Reading nanobody mutations against an archaeal YtxH domain-containing protein

The target is a YtxH domain-containing protein from Archaea: MSEDPFEEIIIQVINGAVSTIPAYLEDINENKDTLKVENPREFVYGIVMGMALGMGGAILSAQKEAPTPEDQMKIRDIVYKHIPEIRERIFN

The starting nanobody, numbered sequentially like the target, is: EVQLVESGGGLVQPGRSLTLSCAASGFTMDDYLLGWYRQAPGKQRELVAAIGLWATLYADSVKGRFTISRDNAKNSIYLQMNSLRPEDTALYYCAAINFANGKRYWGQGTQVTVSS

Every structure and binding outcome here comes from calculation, not from experiment.

Trial 1. What does L53Y+W54Y do in the binder's CDR2 loop? Leu53 grazes target Met55, while Trp54 covers target Val13, Gly16, Ala17, Thr20, Met51 and Met55.

Prediction: The pair is expected to hurt, so the starting design remains the parent sequence. The variant cannot be placed reliably on the target, leaving the cause open.

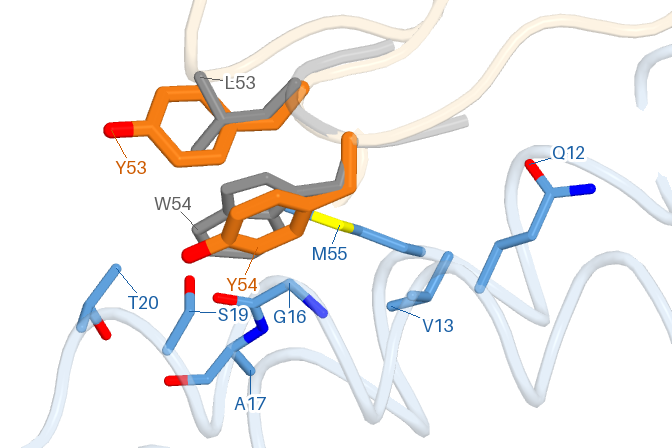
L53Y+W54Y overlaid on the parent's pose, with old side chains gray, new ones orange and target residues, including Val13 and Met55, blue. Dashes in these pictures mark polar contacts in a single prediction; some don't hold up in repeat predictions, and the text doesn't count them.

Trial 2. How does A55P+R104Y fare? Binder Ala55 brushes target Ile9, Gln12 and Val13, and Arg104, in the binder's CDR3 loop, hydrogen-bonds to the backbone of target Ser61.

Prediction: The calculation disfavors it and finds no dependable binding position. Proline may strain CDR2, or tyrosine may forfeit the hydrogen bond.

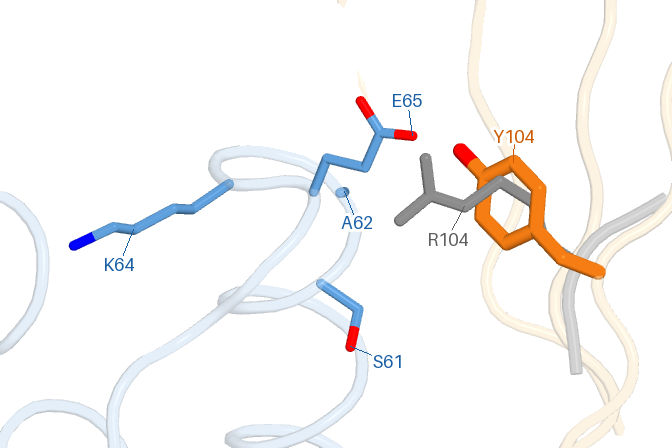
R104Y overlaid on the parent's pose near target Ser61 and Glu65.

Trial 3. What follows from W54F+L57E? Binder Trp54 lies across the helical patch around target Gly16, and binder Leu57 meets target Ile9, Ile59 and Gln63.

Prediction: This is predicted to be deleterious. The geometry is uncertain, but a smaller ring or a charge beside two isoleucines could weaken nonpolar packing.

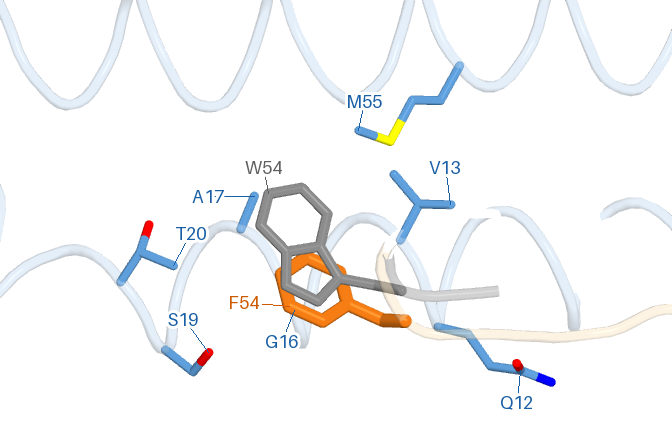
W54F overlaid on the parent's pose near target Val13, Gly16 and Met55.

Trial 4. What about G52V+G102H+R104K? Binder Gly52 and Gly102 make no consistent contact, while binder Arg104 bonds to the backbone of target Ser61.

Prediction: The set is expected to help and becomes the parent sequence. Val52 meets target Met55 and Ile59. His102 rests against target Gly57 and Ala58 and hydrogen-bonds to the target backbone at Gly54 and Ala58. Lys104 keeps the Ser61 bond and adds a salt bridge to target Glu65. Together, these gains probably outweigh binder Trp54 losing touch with target Thr20.

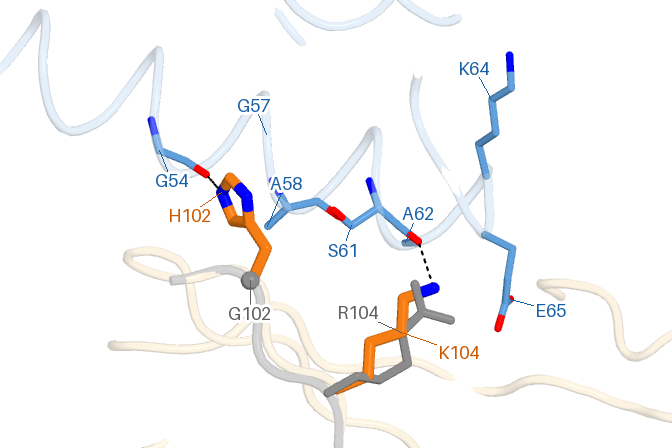
G102H+R104K beside target Gly54, Ala58, Ser61 and Glu65.

Trial 5. Does T28N+W54E+H102Y help or hurt? Binder Thr28, in CDR1, has no regular partner. Trp54 covers its patch and bonds to the backbone of target Gln12 and Val13, while His102 contacts target Gly54, Gly57 and Ala58.

Prediction: The calculation favors it, and all three mutations carry forward. Neither Asn28 nor Glu54 holds a contact, Tyr102 lies against target Gly57 and Ala58 without histidine's hydrogen bonds, and binder Val52 reaches target Val13. The contacts do not readily explain the gain, though a broader ring may suit those small target residues.

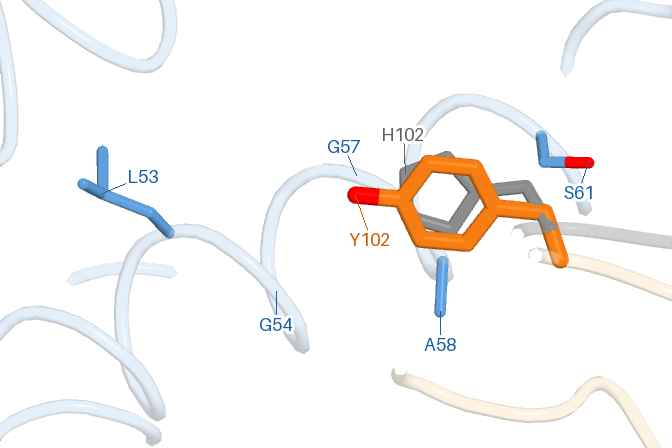
H102Y beside target Gly54, Gly57 and Ala58.

Trial 6. What is the effect of L33I+L57I+K104T? Binder Leu33, in CDR1, touches target Ala58, Ile59 and Ala62. Leu57 meets target Ile9, and Lys104 bonds to target Ser61.

Prediction: It is expected to hurt badly, and no credible complex emerges. All three replacements branch close to the backbone, which may spoil the fit.

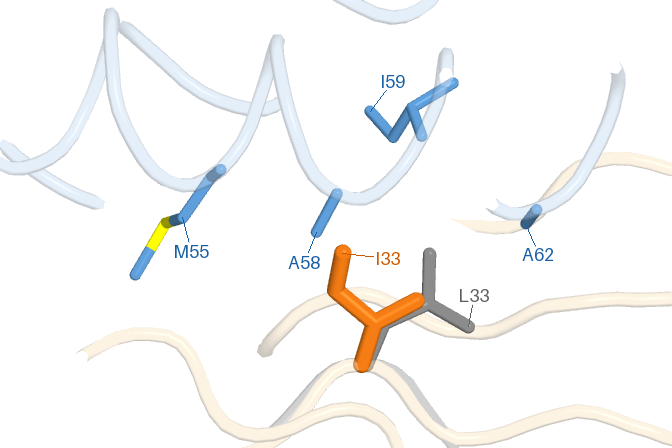
L33I overlaid on the parent's pose near target Ala58, Ile59 and Ala62.

Trial 7. How does L33I+T56S compare with the parent sequence? Binder Leu33 sits against target Ala58, Ile59 and Ala62, whereas binder Thr56 only skims target Ile9 and Gln12.

Prediction: The calculation strongly disfavors it and cannot settle on a placement. Two large losses sharing L33I suggest that leucine's shape matters, although neither isolates that mutation.

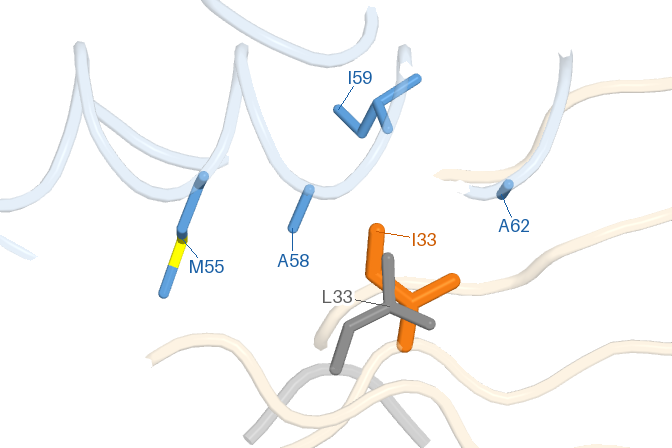
L33I beside target Met55, Ala58, Ile59 and Ala62.

Trial 8. What happens with I97E+F99L+K104A in the binder's CDR3? Ile97 contacts target Ala58, Ser61 and Ala62, Phe99 contacts target Met55 and Ala58, and Lys104 bonds to target Ser61.

Prediction: The combination is predicted to be highly deleterious. With no trustworthy structure, plausible causes include a buried charge, a lost aromatic ring and a missing hydrogen bond.

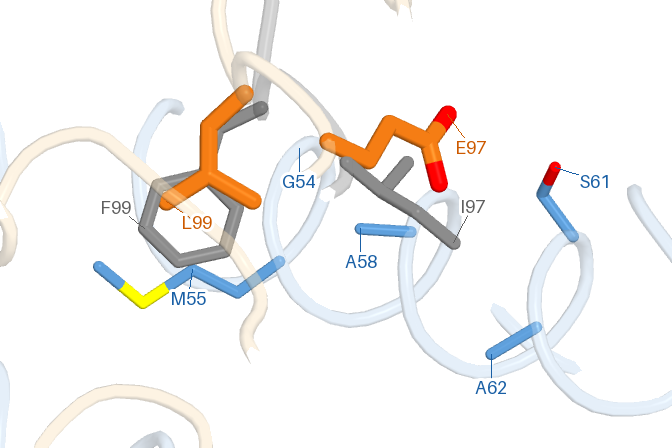
I97E+F99L overlaid on the parent's pose near target Met55, Ala58 and Ala62.

Trial 9. Does moving a hydroxyl between rings, through F99Y+Y102F, matter? Binder Phe99 touches target Met55 and Ala58, and binder Tyr102 touches target Gly57 and Ala58.

Prediction: The swap is expected to hurt. Tyr99 keeps target Met55 but trades Ala58 for Gly54, Phe102 retains both partners, and binder Val52 loses target Val13. Altered packing or the relocated hydroxyl could be responsible.

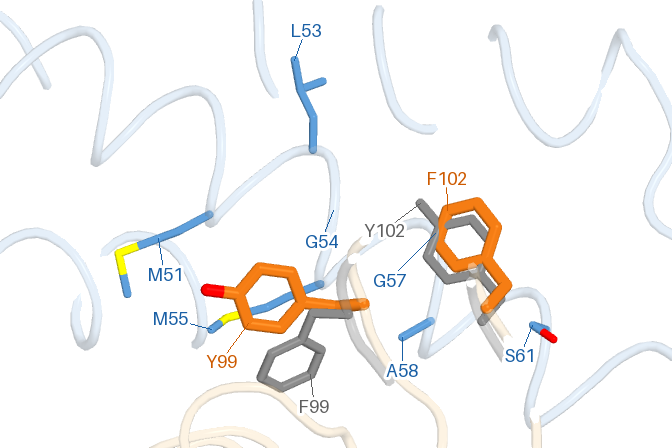
F99Y+Y102F beside target Gly54, Met55, Gly57 and Ala58.

Trial 10. Where does E54W+F99Y+Y102K lead? Binder Glu54 has no lasting contact, Phe99 meets target Met55 and Ala58, and Tyr102 meets target Gly57 and Ala58.

Prediction: It is disfavored by the calculation. Trp54 regains its nonpolar patch and backbone bonds, while Tyr99 and Lys102 keep their predecessors' partners, so contacts alone do not explain the loss. F99Y, shared with the previous trial, is a suspect, as is removing the ring at 102.

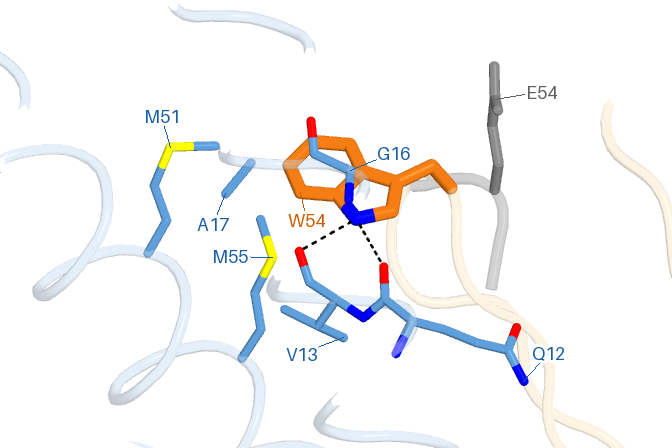
E54W beside target Gln12, Val13, Met51 and Met55.

Trial 11. What does I97N+Y102H do? Binder Ile97 leans on target Ala58, Ser61 and Ala62, and binder Tyr102 on target Gly57 and Ala58.

Prediction: This pair is expected to hurt greatly, and its binding position is unresolved. Histidine at 102 is accommodated in trial 4, so suspicion falls more on polar asparagine facing two target alanines.

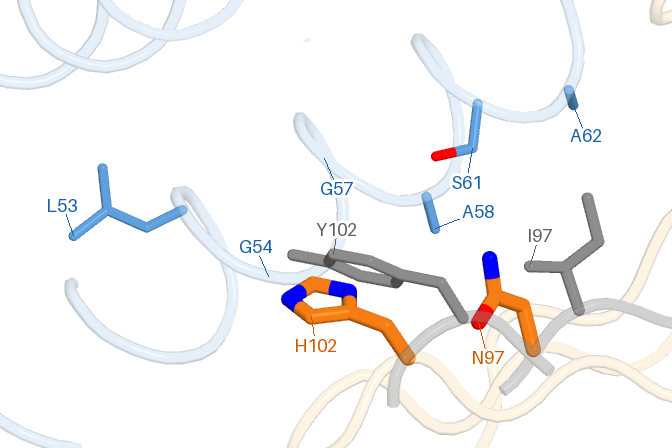
I97N+Y102H beside target Gly57, Ala58, Ser61 and Ala62.

Trial 12. How does the interface respond to L33M+A55V+L57Y? Binder Leu33 contacts target Ala58, Ile59 and Ala62. Binder Ala55 and Leu57 both touch target Ile9, with Ala55 also reaching target Gln12.

Prediction: The calculation heavily disfavors the set and gives no reliable arrangement. Longer or bulkier side chains may crowd the target's helices.

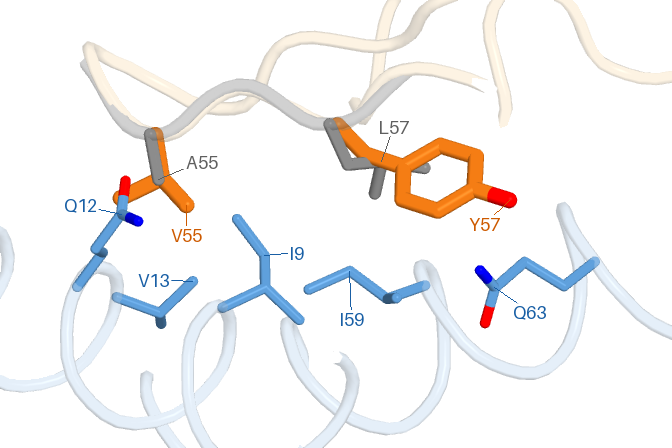
A55V+L57Y overlaid on the parent's pose near target Ile9, Gln12 and Ile59.

Trial 13. What comes of T56D+Y102G+K104Q? Binder Thr56 grazes target Ile9 and Gln12, Tyr102 covers target Gly57 and Ala58, and Lys104 bonds to target Ser61.

Prediction: These mutations are predicted to be severely deleterious. The complex is too uncertain to read, but losing the ring's packing or making the binder more negative toward an acidic target may contribute.

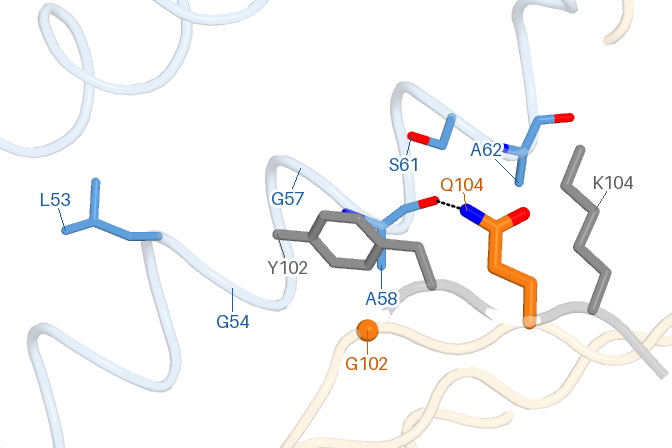
Y102G+K104Q beside target Gly57, Ala58 and Ser61.

Trial 14. How does L53P+E54W fare? Binder Leu53 rests on target Met55, while binder Glu54 has no consistent partner.

Prediction: The pair is predicted to be highly beneficial and joins the parent sequence. Pro53 keeps target Met55, and Trp54 spans target Val13, Gly16, Ala17, Thr20, Met51 and Met55, although binder Val52 loses target Val13 and Met55. Tryptophan probably buries this largely nonpolar patch while proline may steady the loop. Neither earns sole credit, since E54W with other partners is disfavored in trial 10.

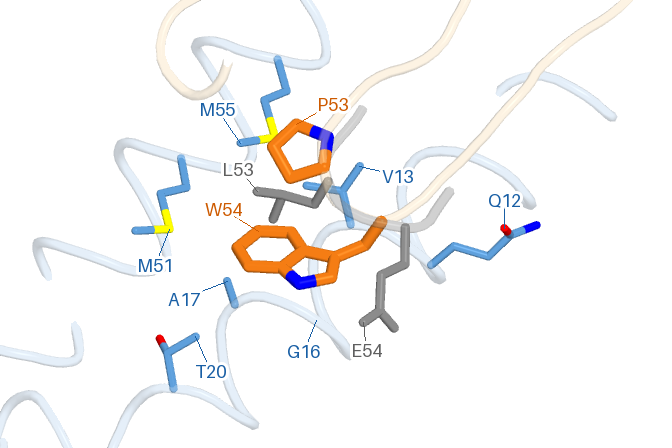
L53P+E54W beside target Val13, Gly16, Thr20 and Met55.

Trial 15. What is the effect of W54L+Y102I? Binder Trp54 spans the patch just described, and binder Tyr102 lies over target Gly57 and Ala58.

Prediction: The calculation strongly disfavors it. Leu54 reaches only target Gly16 and Ala17, and Ile102 merely brushes target Gly57, Ala58 and Ser61. Binder Val52 regains target Met55, but binder Leu57 loses target Gln63. Flat rings probably cover these glycine and alanine surfaces better than branched chains do.

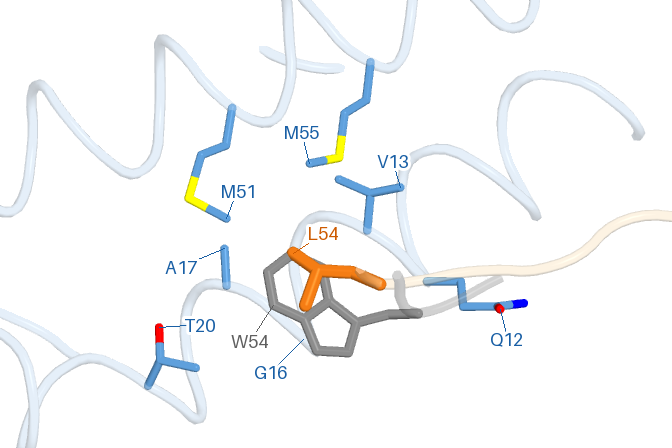
W54L beside target Val13, Gly16, Ala17 and Met55.

Trial 16. Does L33Y+L57Y+K104L help or hurt? Binder Leu33 touches target Ala58, Ile59 and Ala62, and Leu57 touches target Ile9, Ile59 and Gln63. Lys104 bonds to target Ser61 and pairs with target Glu65.

Prediction: It is expected to hurt considerably, with no convincing placement on the target. The tyrosines may be too large, and a leucine side chain cannot make either of lysine's polar interactions.

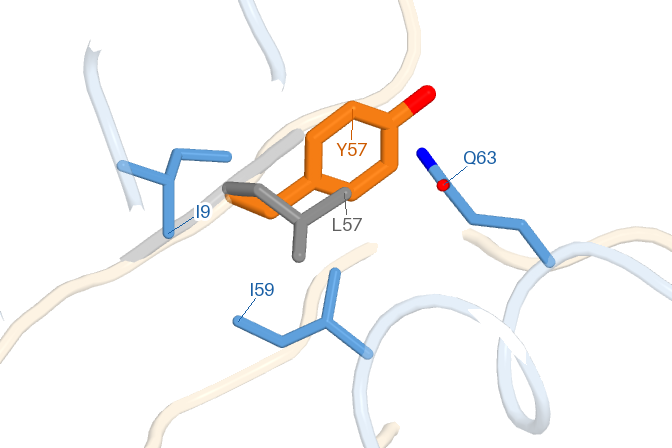
L57Y overlaid on the parent's pose near target Ile9, Ile59 and Gln63.

The best design overall comes from trial 14 and is strongly favored over the start, with a confidently modelled interface. It carries T28N+G52V+L53P+G102Y+R104K: EVQLVESGGGLVQPGRSLTLSCAASGFNMDDYLLGWYRQAPGKQRELVAAIVPWATLYADSVKGRFTISRDNAKNSIYLQMNSLRPEDTALYYCAAINFANYKKYWGQGTQVTVSS

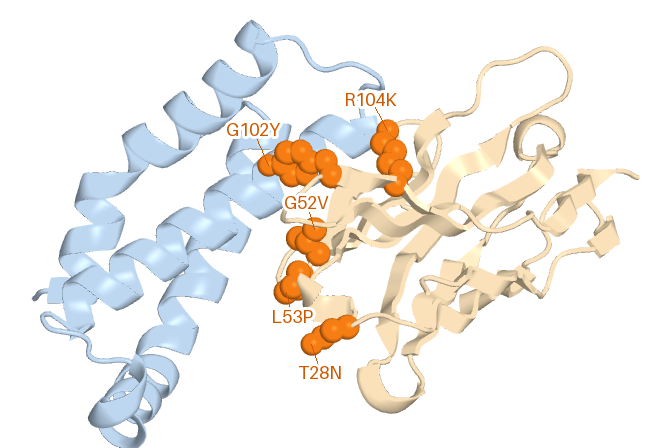
The final complex, with the target pale blue, the binder pale orange and side chains that differ from the start as orange spheres.

The predictions favor a binder that covers the target's small and nonpolar helical residues closely. In CDR2, that means tryptophan at 54 over the patch around target Gly16 and Met55, alongside Val52 and Pro53, although trial 5 shows that a favored set of mutations can absorb its loss. In CDR3, it means Phe99 and Tyr102 over the target stretch from Gly54 to Ala58. Binder Leu33, Leu57 and Ile97 supply aliphatic contacts around target Ala58, Ile59 and Ala62, supported by framework Tyr37 and Leu47. Binder Lys104 adds a backbone bond to target Ser61 and a positive charge for target Glu65.

The calculation disfavors variants that reshape or enlarge the binder's leucines at 33 and 57, put a polar or charged residue at 97, replace Phe99, remove the ring at 102 or drop the positive charge at 104. Because every trial combines mutations, these preferences for single positions remain inferences.